Substitutions in a nanobody against CyaY

The target was the iron-sulfur cluster assembly protein CyaY from Pseudoalteromonas atlantica.

Target sequence: MNDSQYHQLIDDLLINLEEMLDDVEADIDYESASSILTLIFVNGSKIIINKQPPLHQLWVATKFNGHHFNYQDGLWIDERTGVEFWQFMNDAASKQAEVPVSFPRPTE

Starting nanobody, numbered sequentially along the chain: AVQLQASGGGFVQPGGSLRLSCAASGFTGDITETNWFRQAPGKEREFVSEINDNDGDTYYADSVKGRFTISRDNSKNTVYLQMNSLRAEDTATYYCAKDVFSWDTKIHRRYWGQGTQVTVSS

Predicted structure:
């Protein structure tokens, strides 16, 4: 994957996530600047999704931890746990929203 | 200035033990984590273990669960990797890494220490 492909993949993912955030029932505010997407939950906690260009990684900070995702066969996979990005986001957002959150993104 | 020093590698027979140390200083952030990675010749660097510096939660690669233990000594700013029941496939250069994130800058960085060699051989 070259740098241009990497940036396009992340930019598209962030656009899709913003569109999904407009549709979720949970009260999640967000702000976007310089390809950093910040989710802001009612309890004051945040999730940040950002680029890590030197490693071609997608990085996510939750209230408790940082997570590094590698692109593998069309999916972003957590380097530590092997969990897919959207499955991870459903879980992390549900914990911080304190209500169920599901992003409508199919995985194979 | 930040400092990240891994040490404690060596030669050991299969079934033996080693303790690696990662001494770190100068790192500040809202979320910080200390990691161990390893790289065998001709292979990509792979995750071994992580400890969250803030709450002490730990994570392990499946290949090392039950054999390796990561721990932290807050008084010395040192993270340890206790490696027990070592196998030939554990032979690698081991690297510690520090992940640092700050909410005010929204910047994450991963810093790497110099590697320490672990060789498991008869």
């Amino acid at each position: 994957m070259n740098d241009s492909q990497y940036h396009q993949l992340i930019d598209d993912l962030l656009i899709n996530l913003e569109e999904m955030l407009d549709d979720v029932e949970a009260d999640i505010d967000y702000e976007s600047a310089s390809s950093i997407l910040t989710l802001i939950f009612v309890n004051g906690s945040k999730i940040i999704i950002n680029k890590q260009p030197p490693l071609h990684q997608l990085w996510v900070a939750t209230k408790f931890n940082g997570h590094h995702f590698n692109y593998q066969d069309g999916l972003w996979i957590d380097e530590r746990t092997g969990v897919e990005f959207w499955q991870f986001m459903n879980d992390a957002a549900s914990k911080q929203a304190e209500v169920p959150v599901s992003f409508p993104r199919p995985t194979e | 200035a930040v400092q990240l020093q891994a040490s404690g590698g060596g030669f050991v027979q299969p079934g033996g033990s080693l303790r690696l140390s990662c001494a770190a200083s100068g790192f500040t952030g809202d979320i910080t984590e200390t990691n161990w990675f390893r790289q065998a010749p001709g292979k990509e660097r792979e995750f071994v273990s992580e400890i969250n510096d803030n709450d002490g939660d730990t994570y392990y690669a499946d290949s090392v669960k039950g054999r390796f233990t990561i721990s932290r000594d807050n008084s010395k700013n040192t993270v340890y990797l206790q490696m027990n029941s070592l196998r030939a496939e554990d032979t690698a250069t081991y690297y510690c890494a520090k992940d640092v994130f700050s909410w005010d800058t929204k910047i994450h960085r991963r810093y790497w220490g110099q590697g320490t060699q672990v060789t498991v051989s008869s």

All structures and outcomes here were computed from predicted binding interfaces, not measured.

The first variant, with leucine in place of the binder's Glu50, tyrosine in place of Phe101 and methionine in place of His108, was predicted to be affinity-lowering. Originally, Glu50 in CDR2 formed a salt bridge with target Arg80. In CDR3, Phe101 lay against target Ile48, Trp59 and Ala61, while His108 hydrogen-bonded to target Gln52 and His68. The variant could not be placed reliably, so the cause stayed unclear, and the starting design remained the current lead.

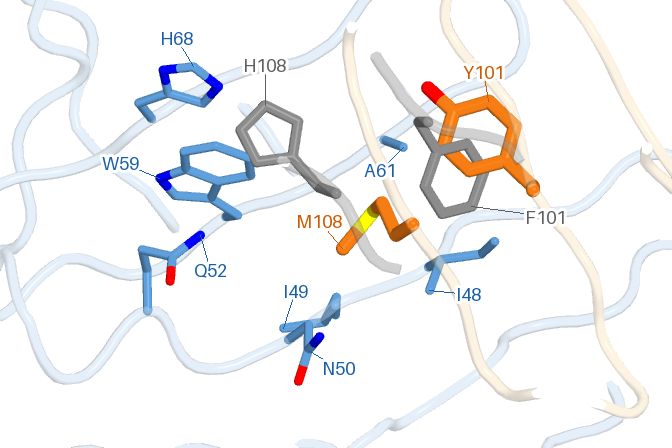
Methionine in place of His108 and tyrosine in place of Phe101 near target Ile48, Gln52, Trp59 and His68, with old side chains gray, new ones orange and target residues blue. These views use one predicted model apiece and draw its polar contacts as dashes; the text follows the consensus of the predictions, so the two can differ.

The form of the binder with aspartate in place of Glu50 was modelled to grip the target about as tightly as the current lead. The shorter acid kept the salt bridge to target Arg80, suggesting that charge mattered more than reach. Binder Glu33 also paired with that arginine, giving up its hydrogen bond to the backbone of target Gly66. The substitution was not kept.

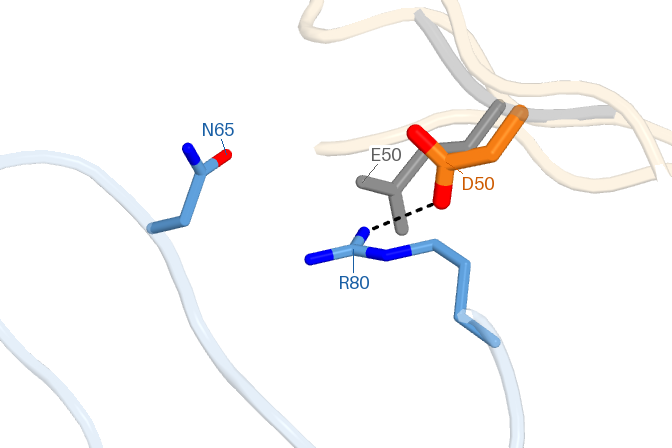
Aspartate in place of Glu50, with target Asn65 and Arg80.

When tryptophan was put in place of Ile31 in CDR1, predicted affinity probably fell. Isoleucine had rested on target Asn65, and the larger ring also reached Ala61, Gly66 and the backbone of Thr62. However, binder Asn52 and Asp99 lost hydrogen bonds to target Asn65 and His68, respectively, and binder Phe101 left target Trp59. The added bulk may have displaced its neighbours, and the variant was dropped.

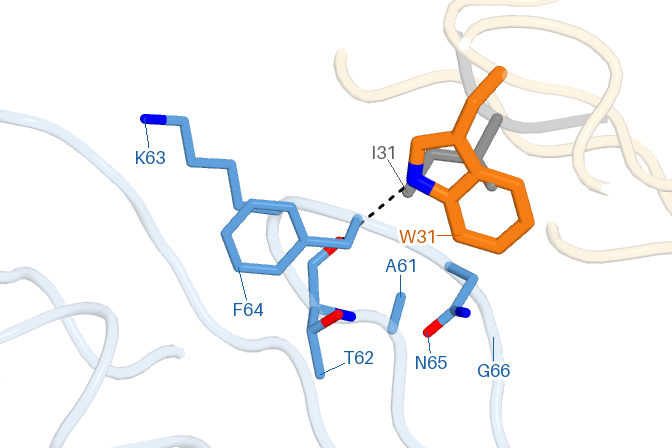
Tryptophan in place of Ile31, with target Ala61, Thr62, Asn65 and Gly66.

Relative to the current lead, threonine in place of Asp55, alanine in place of Lys106 and glycine in place of His108 left the predicted association about the same. Thr55 in CDR2 only grazed target Phe64. Ala106 in CDR3 lost lysine's salt bridge to target Glu31, and Gly108 lost histidine's ring contacts, but their backbones hydrogen-bonded to target Asn50 and Gln52, respectively. These bonds may have offset the losses. The current lead stood.

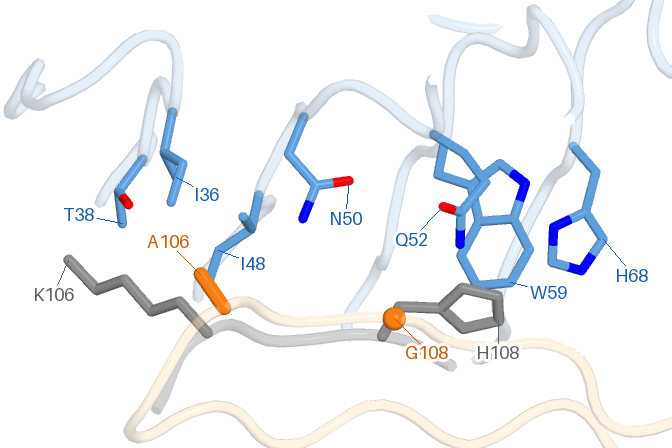
Alanine in place of Lys106 and glycine in place of His108, with target Ile36, Ile48, Asn50 and Gln52.

Given asparagine in place of Asp99, alanine in place of Lys106 and phenylalanine in place of His108, the binder was expected to bind less strongly. All three original CDR3 side chains had made polar contacts, including hydrogen bonds from Asp99 and His108 to target His68. No dependable arrangement emerged to show what replaced them, and the variant was set aside.

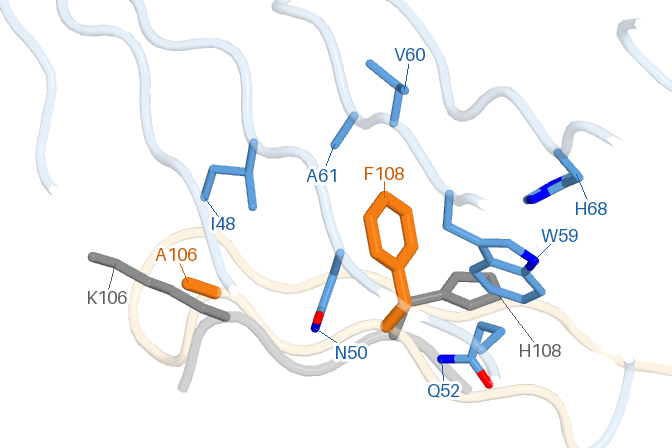
Phenylalanine in place of His108 and alanine in place of Lys106, with target Ile48, Gln52, Trp59 and His68.

The CDR1 variant with leucine in place of Ile31, serine in place of Thr32 and leucine in place of Glu33 was computed to be affinity-enhancing. Leu31 still rested on target Asn65, and position 32 still had no steady contact. Leu33 packed against target Gly66, where glutamate had made a hydrogen bond, and binder Trp103 gained contact with target Ala61. A nonpolar residue at 33 may have avoided the cost of partly burying a charge, although no substitution was isolated. This became the current lead.

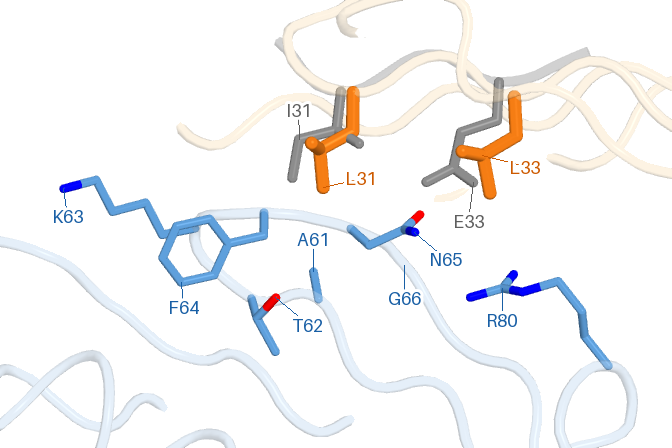
Leucines in place of Ile31 and Glu33, with target Ala61, Asn65 and Gly66.

The form with alanine in place of Lys106 alone was predicted to grip the target about as tightly. Alanine kept the packing against target Ile36 and Ile48 but lost the salt bridge to target Glu31 and the hydrogen bond to Thr38. Those polar bonds apparently added little, as often happens where water competes for them. Lysine was retained.

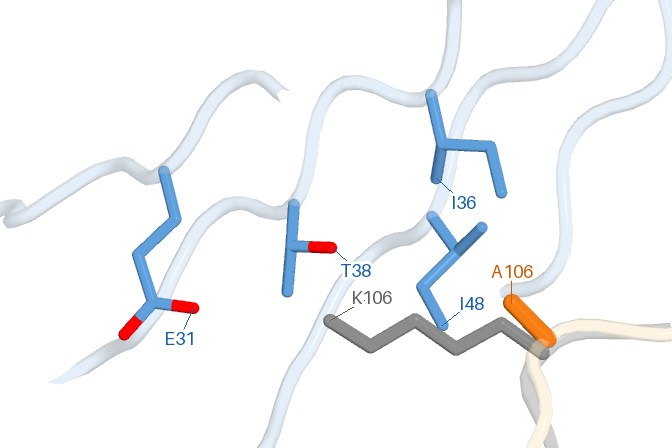
Alanine in place of Lys106, with target Glu31, Ile36, Thr38 and Ile48.

When serine was put in place of the binder's Asn52 and methionine in place of Phe101, modelled affinity fell sharply. Ser52 in CDR2 kept a hydrogen bond to target Asn65 but lost the one to the Phe64 backbone. Met101 touched only target Ile48, whereas phenylalanine had also covered Trp59 and Ala61, and packing around target Arg80 thinned. A flat ring may have suited these strands better than a flexible chain, but the two effects were not separated. Neither substitution was kept.

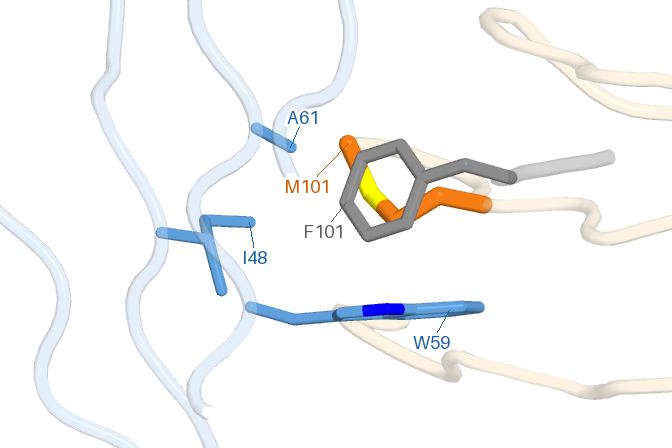
Methionine in place of Phe101, with target Ile48, Trp59 and Ala61.

Relative to the current lead, threonine in place of Asp55 and aspartate in place of Val100 in CDR3 strengthened the predicted association. Neither new residue touched the target steadily, so direct contacts did not explain the gain. Elsewhere, framework Phe37 met target Glu79, the backbone of binder His108 bonded to target Gln52, and binder Arg110 bonded to target His68, perhaps reflecting a shift in the loops. Both substitutions were carried forward.

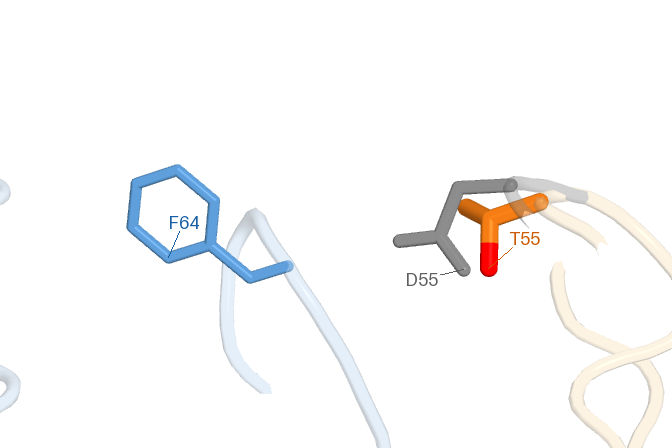
Threonine in place of Asp55, with target Phe64.

With isoleucine in place of Leu31 and phenylalanines in place of Asp99 and His108, the binder was expected to bind far less strongly. Ile31 lacked leucine's contact with target Trp59. Phe99 lay on target Gly66 and His68, and Phe108 spread across the strands around Trp59, but the hydrogen bonds from both positions vanished. Binder Lys106 also lost its salt bridge and approached the like charge of target Lys46. The new packing seemed a poor exchange for polar contacts, and the variant was dropped.

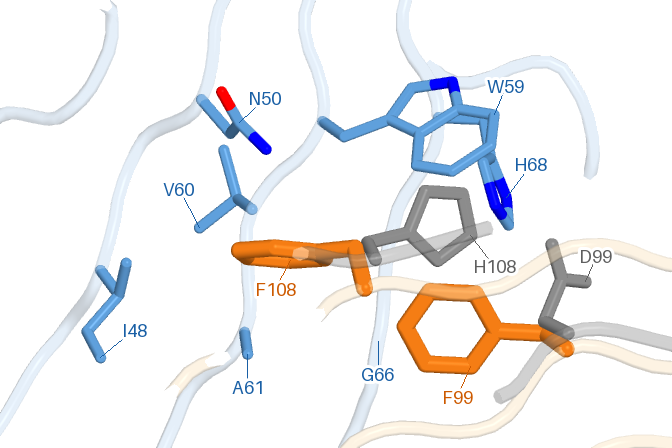
Phenylalanines in place of His108 and Asp99, with target Ile48, Trp59, Gly66 and His68.

The variant with phenylalanine in place of Leu31 and glutamate in place of Leu33 was predicted to be strongly affinity-lowering. Both leucines had touched target Trp59, and neither replacement did. Phe31 reached target Ala61 instead, while Glu33 recovered its hydrogen bond to the backbone of target Gly66. Losing nonpolar cover over the tryptophan plausibly contributed, and the leucines stayed.

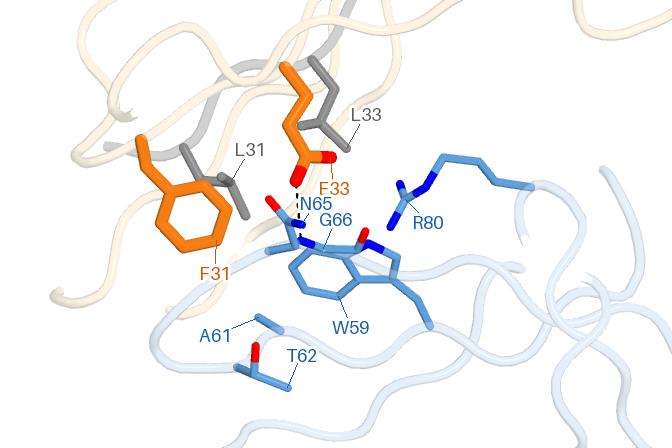
Phenylalanine in place of Leu31 and glutamate in place of Leu33, with target Trp59, Ala61, Asn65 and Gly66.

When lysine was put in place of Leu33, computed affinity probably fell. Like glutamate, lysine bonded to the backbone of target Gly66 instead of packing there, and binder Leu31 lost contact with target Trp59 and Asn65. The site thus appeared to prefer leucine to a charge of either sign. The current lead was unchanged.

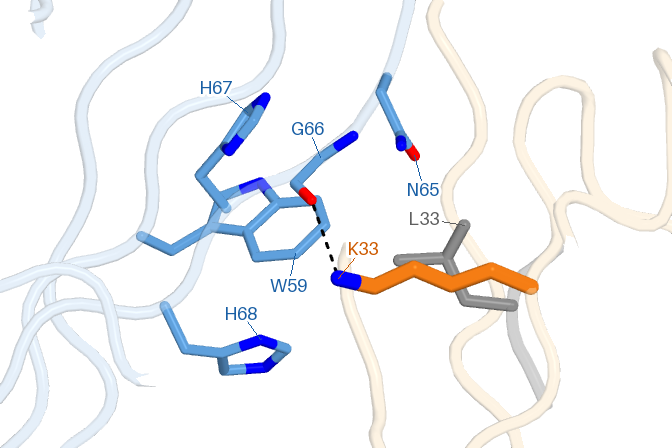
Lysine in place of Leu33, with target Trp59, Asn65 and Gly66.

Relative to the current lead, asparagine in place of Asp99, alanine in place of Lys106 and phenylalanine in place of His108 weakened the modelled association, as they had in the starting design. This time the contacts could be read. Asn99 touched target His68 without a hydrogen bond, Ala106 stayed on target Ile36 and Ile48, and Phe108 lost histidine's bonds to target Gln52 and His68. Alanine alone had earlier been tolerated, so suspicion fell on positions 99 and 108. The set was not kept.

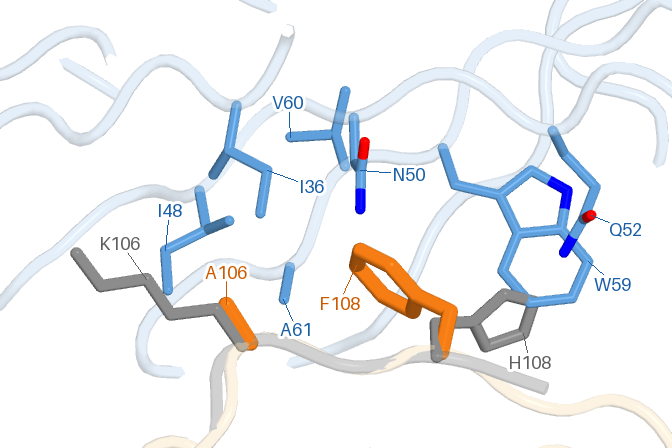
Phenylalanine in place of His108 and alanine in place of Lys106, with target Ile36, Ile48, Asn50 and Trp59.

With only asparagine in place of Asp99, the binder was expected to bind more strongly. The amide packed against and hydrogen-bonded to target His68 just as the acid had, so the contacts did not explain the gain. Shedding a negative charge beside binder Asp100 may have helped. This became the current lead, and it pointed to Phe108 as the likely liability in the preceding variant.

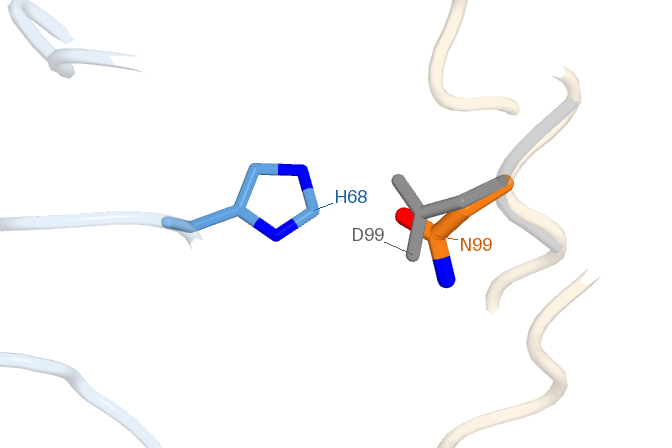
Asparagine in place of Asp99, with target His68.

The variant with threonine in place of Glu50 and asparagine in place of Arg110 in CDR3 was computed to be strongly affinity-lowering. It removed the salt bridges to target Arg80 and Glu79 together, and no trustworthy binding geometry emerged. Complementing the charges of this target loop probably helped orient the binder, although the share of each bridge was unknown. Both original residues stayed.

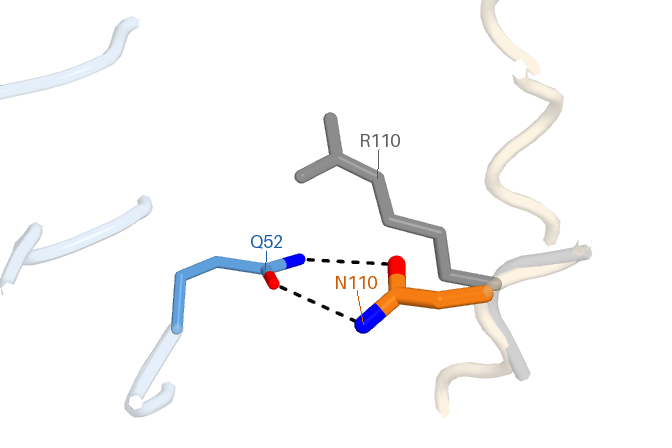
Asparagine in place of Arg110, with target Gln52 and the old binder laid onto the new pose.

The form with arginine in place of Phe101 and serines in place of Trp103 and Lys106 was predicted to grip the target far less tightly. All three original CDR3 residues had packed around target Ile48, and the variant's position on the target was uncertain. A charged group and two small polar side chains would probably cover this largely nonpolar patch poorly. The variant was discarded.

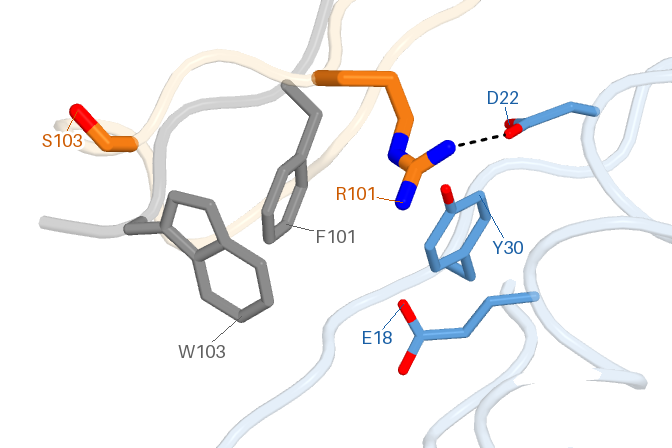
Arginine in place of Phe101 and serine in place of Trp103, with target Glu18, Asp22 and Tyr30 and the old binder superimposed on the new pose.

When tyrosine was put in place of Leu33 and threonine in place of His108, predicted affinity fell steeply. Tyr33 reached beyond target Gly66 to Trp59 and hydrogen-bonded to His68. Thr108, however, kept only target Trp59 among histidine's partners, and binder Asn99 lost its bond to target His68. The losses may have outweighed anything tyrosine added, or its bulk may itself have been disruptive. Neither substitution was kept.

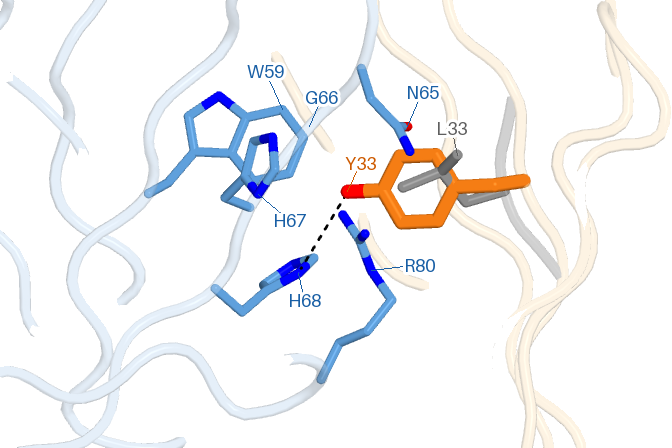
Tyrosine in place of Leu33, with target Trp59, Gly66 and His68.

Relative to the current lead, leucine in place of His108 greatly weakened the predicted association. Leucine retained the backbone bond to target Gln52 and the packing on Trp59 and His68, but its side chain could not hydrogen-bond to His68. Binder Asn99 lost its bond to that residue too, and binder Leu31 and Tyr59 lost contacts with target Trp59 and Asn65, respectively. Nonpolar bulk apparently could not stand in for the polar ring, and histidine stayed.

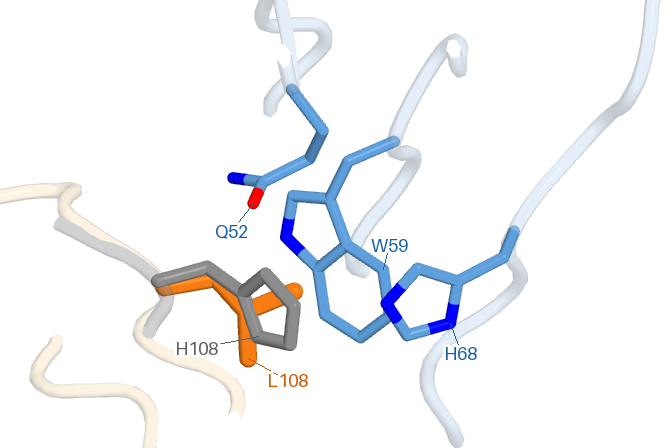
Leucine in place of His108, with target Gln52, Trp59 and His68.

The best design carried Leu31, Ser32, Leu33, Thr55, Asn99 and Asp100. It was predicted to bind far better than the starting nanobody, with moderate confidence in the modelled interface.

Final sequence: AVQLQASGGGFVQPGGSLRLSCAASGFTGDLSLTNWFRQAPGKEREFVSEINDNTGDTYYADSVKGRFTISRDNSKNTVYLQMNSLRAEDTATYYCAKNDFSWDTKIHRRYWGQGTQVTVSS

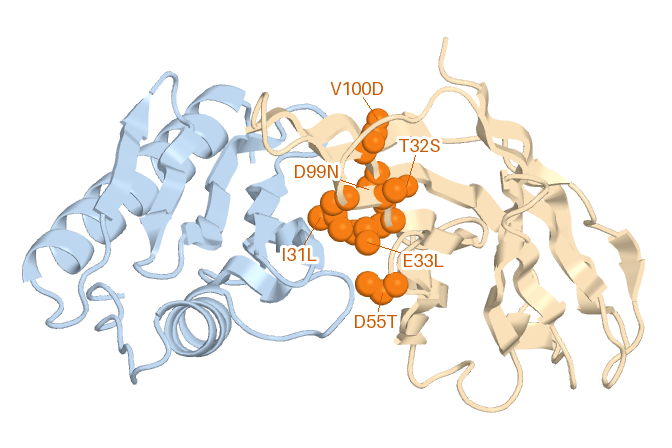
The whole final complex, with the target pale blue, the binder pale orange and side chains that differ from the start shown as orange spheres.

Overall, the predictions favored a binder whose CDR3 covered the target's strands around Ile48, Trp59 and Ala61 with the aromatic side chains of Phe101 and Trp103. Beside that patch they favored hydrogen bonding, with binder His108 against target Gln52 and His68, and a neutral Asn99 also meeting His68. They favored an acid at binder position 50, either glutamate or aspartate, and arginine at 110, opposite target Arg80 and Glu79. In CDR1, leucines at 31 and 33 suited the surface around target Trp59, Asn65 and Gly66. Binder Thr55 and Asp100 helped as a pair without steady contacts, while Lys106 could give way to alanine.

The predictions argued against charge at 33, large rings at 31, replacing the CDR3 aromatics and removing both salt bridges to the target loop, although much of that evidence came from combined substitutions. They argued most directly against a sizeable nonpolar residue at 108: glycine was tolerated there in one combination, but leucine alone carried a large predicted cost.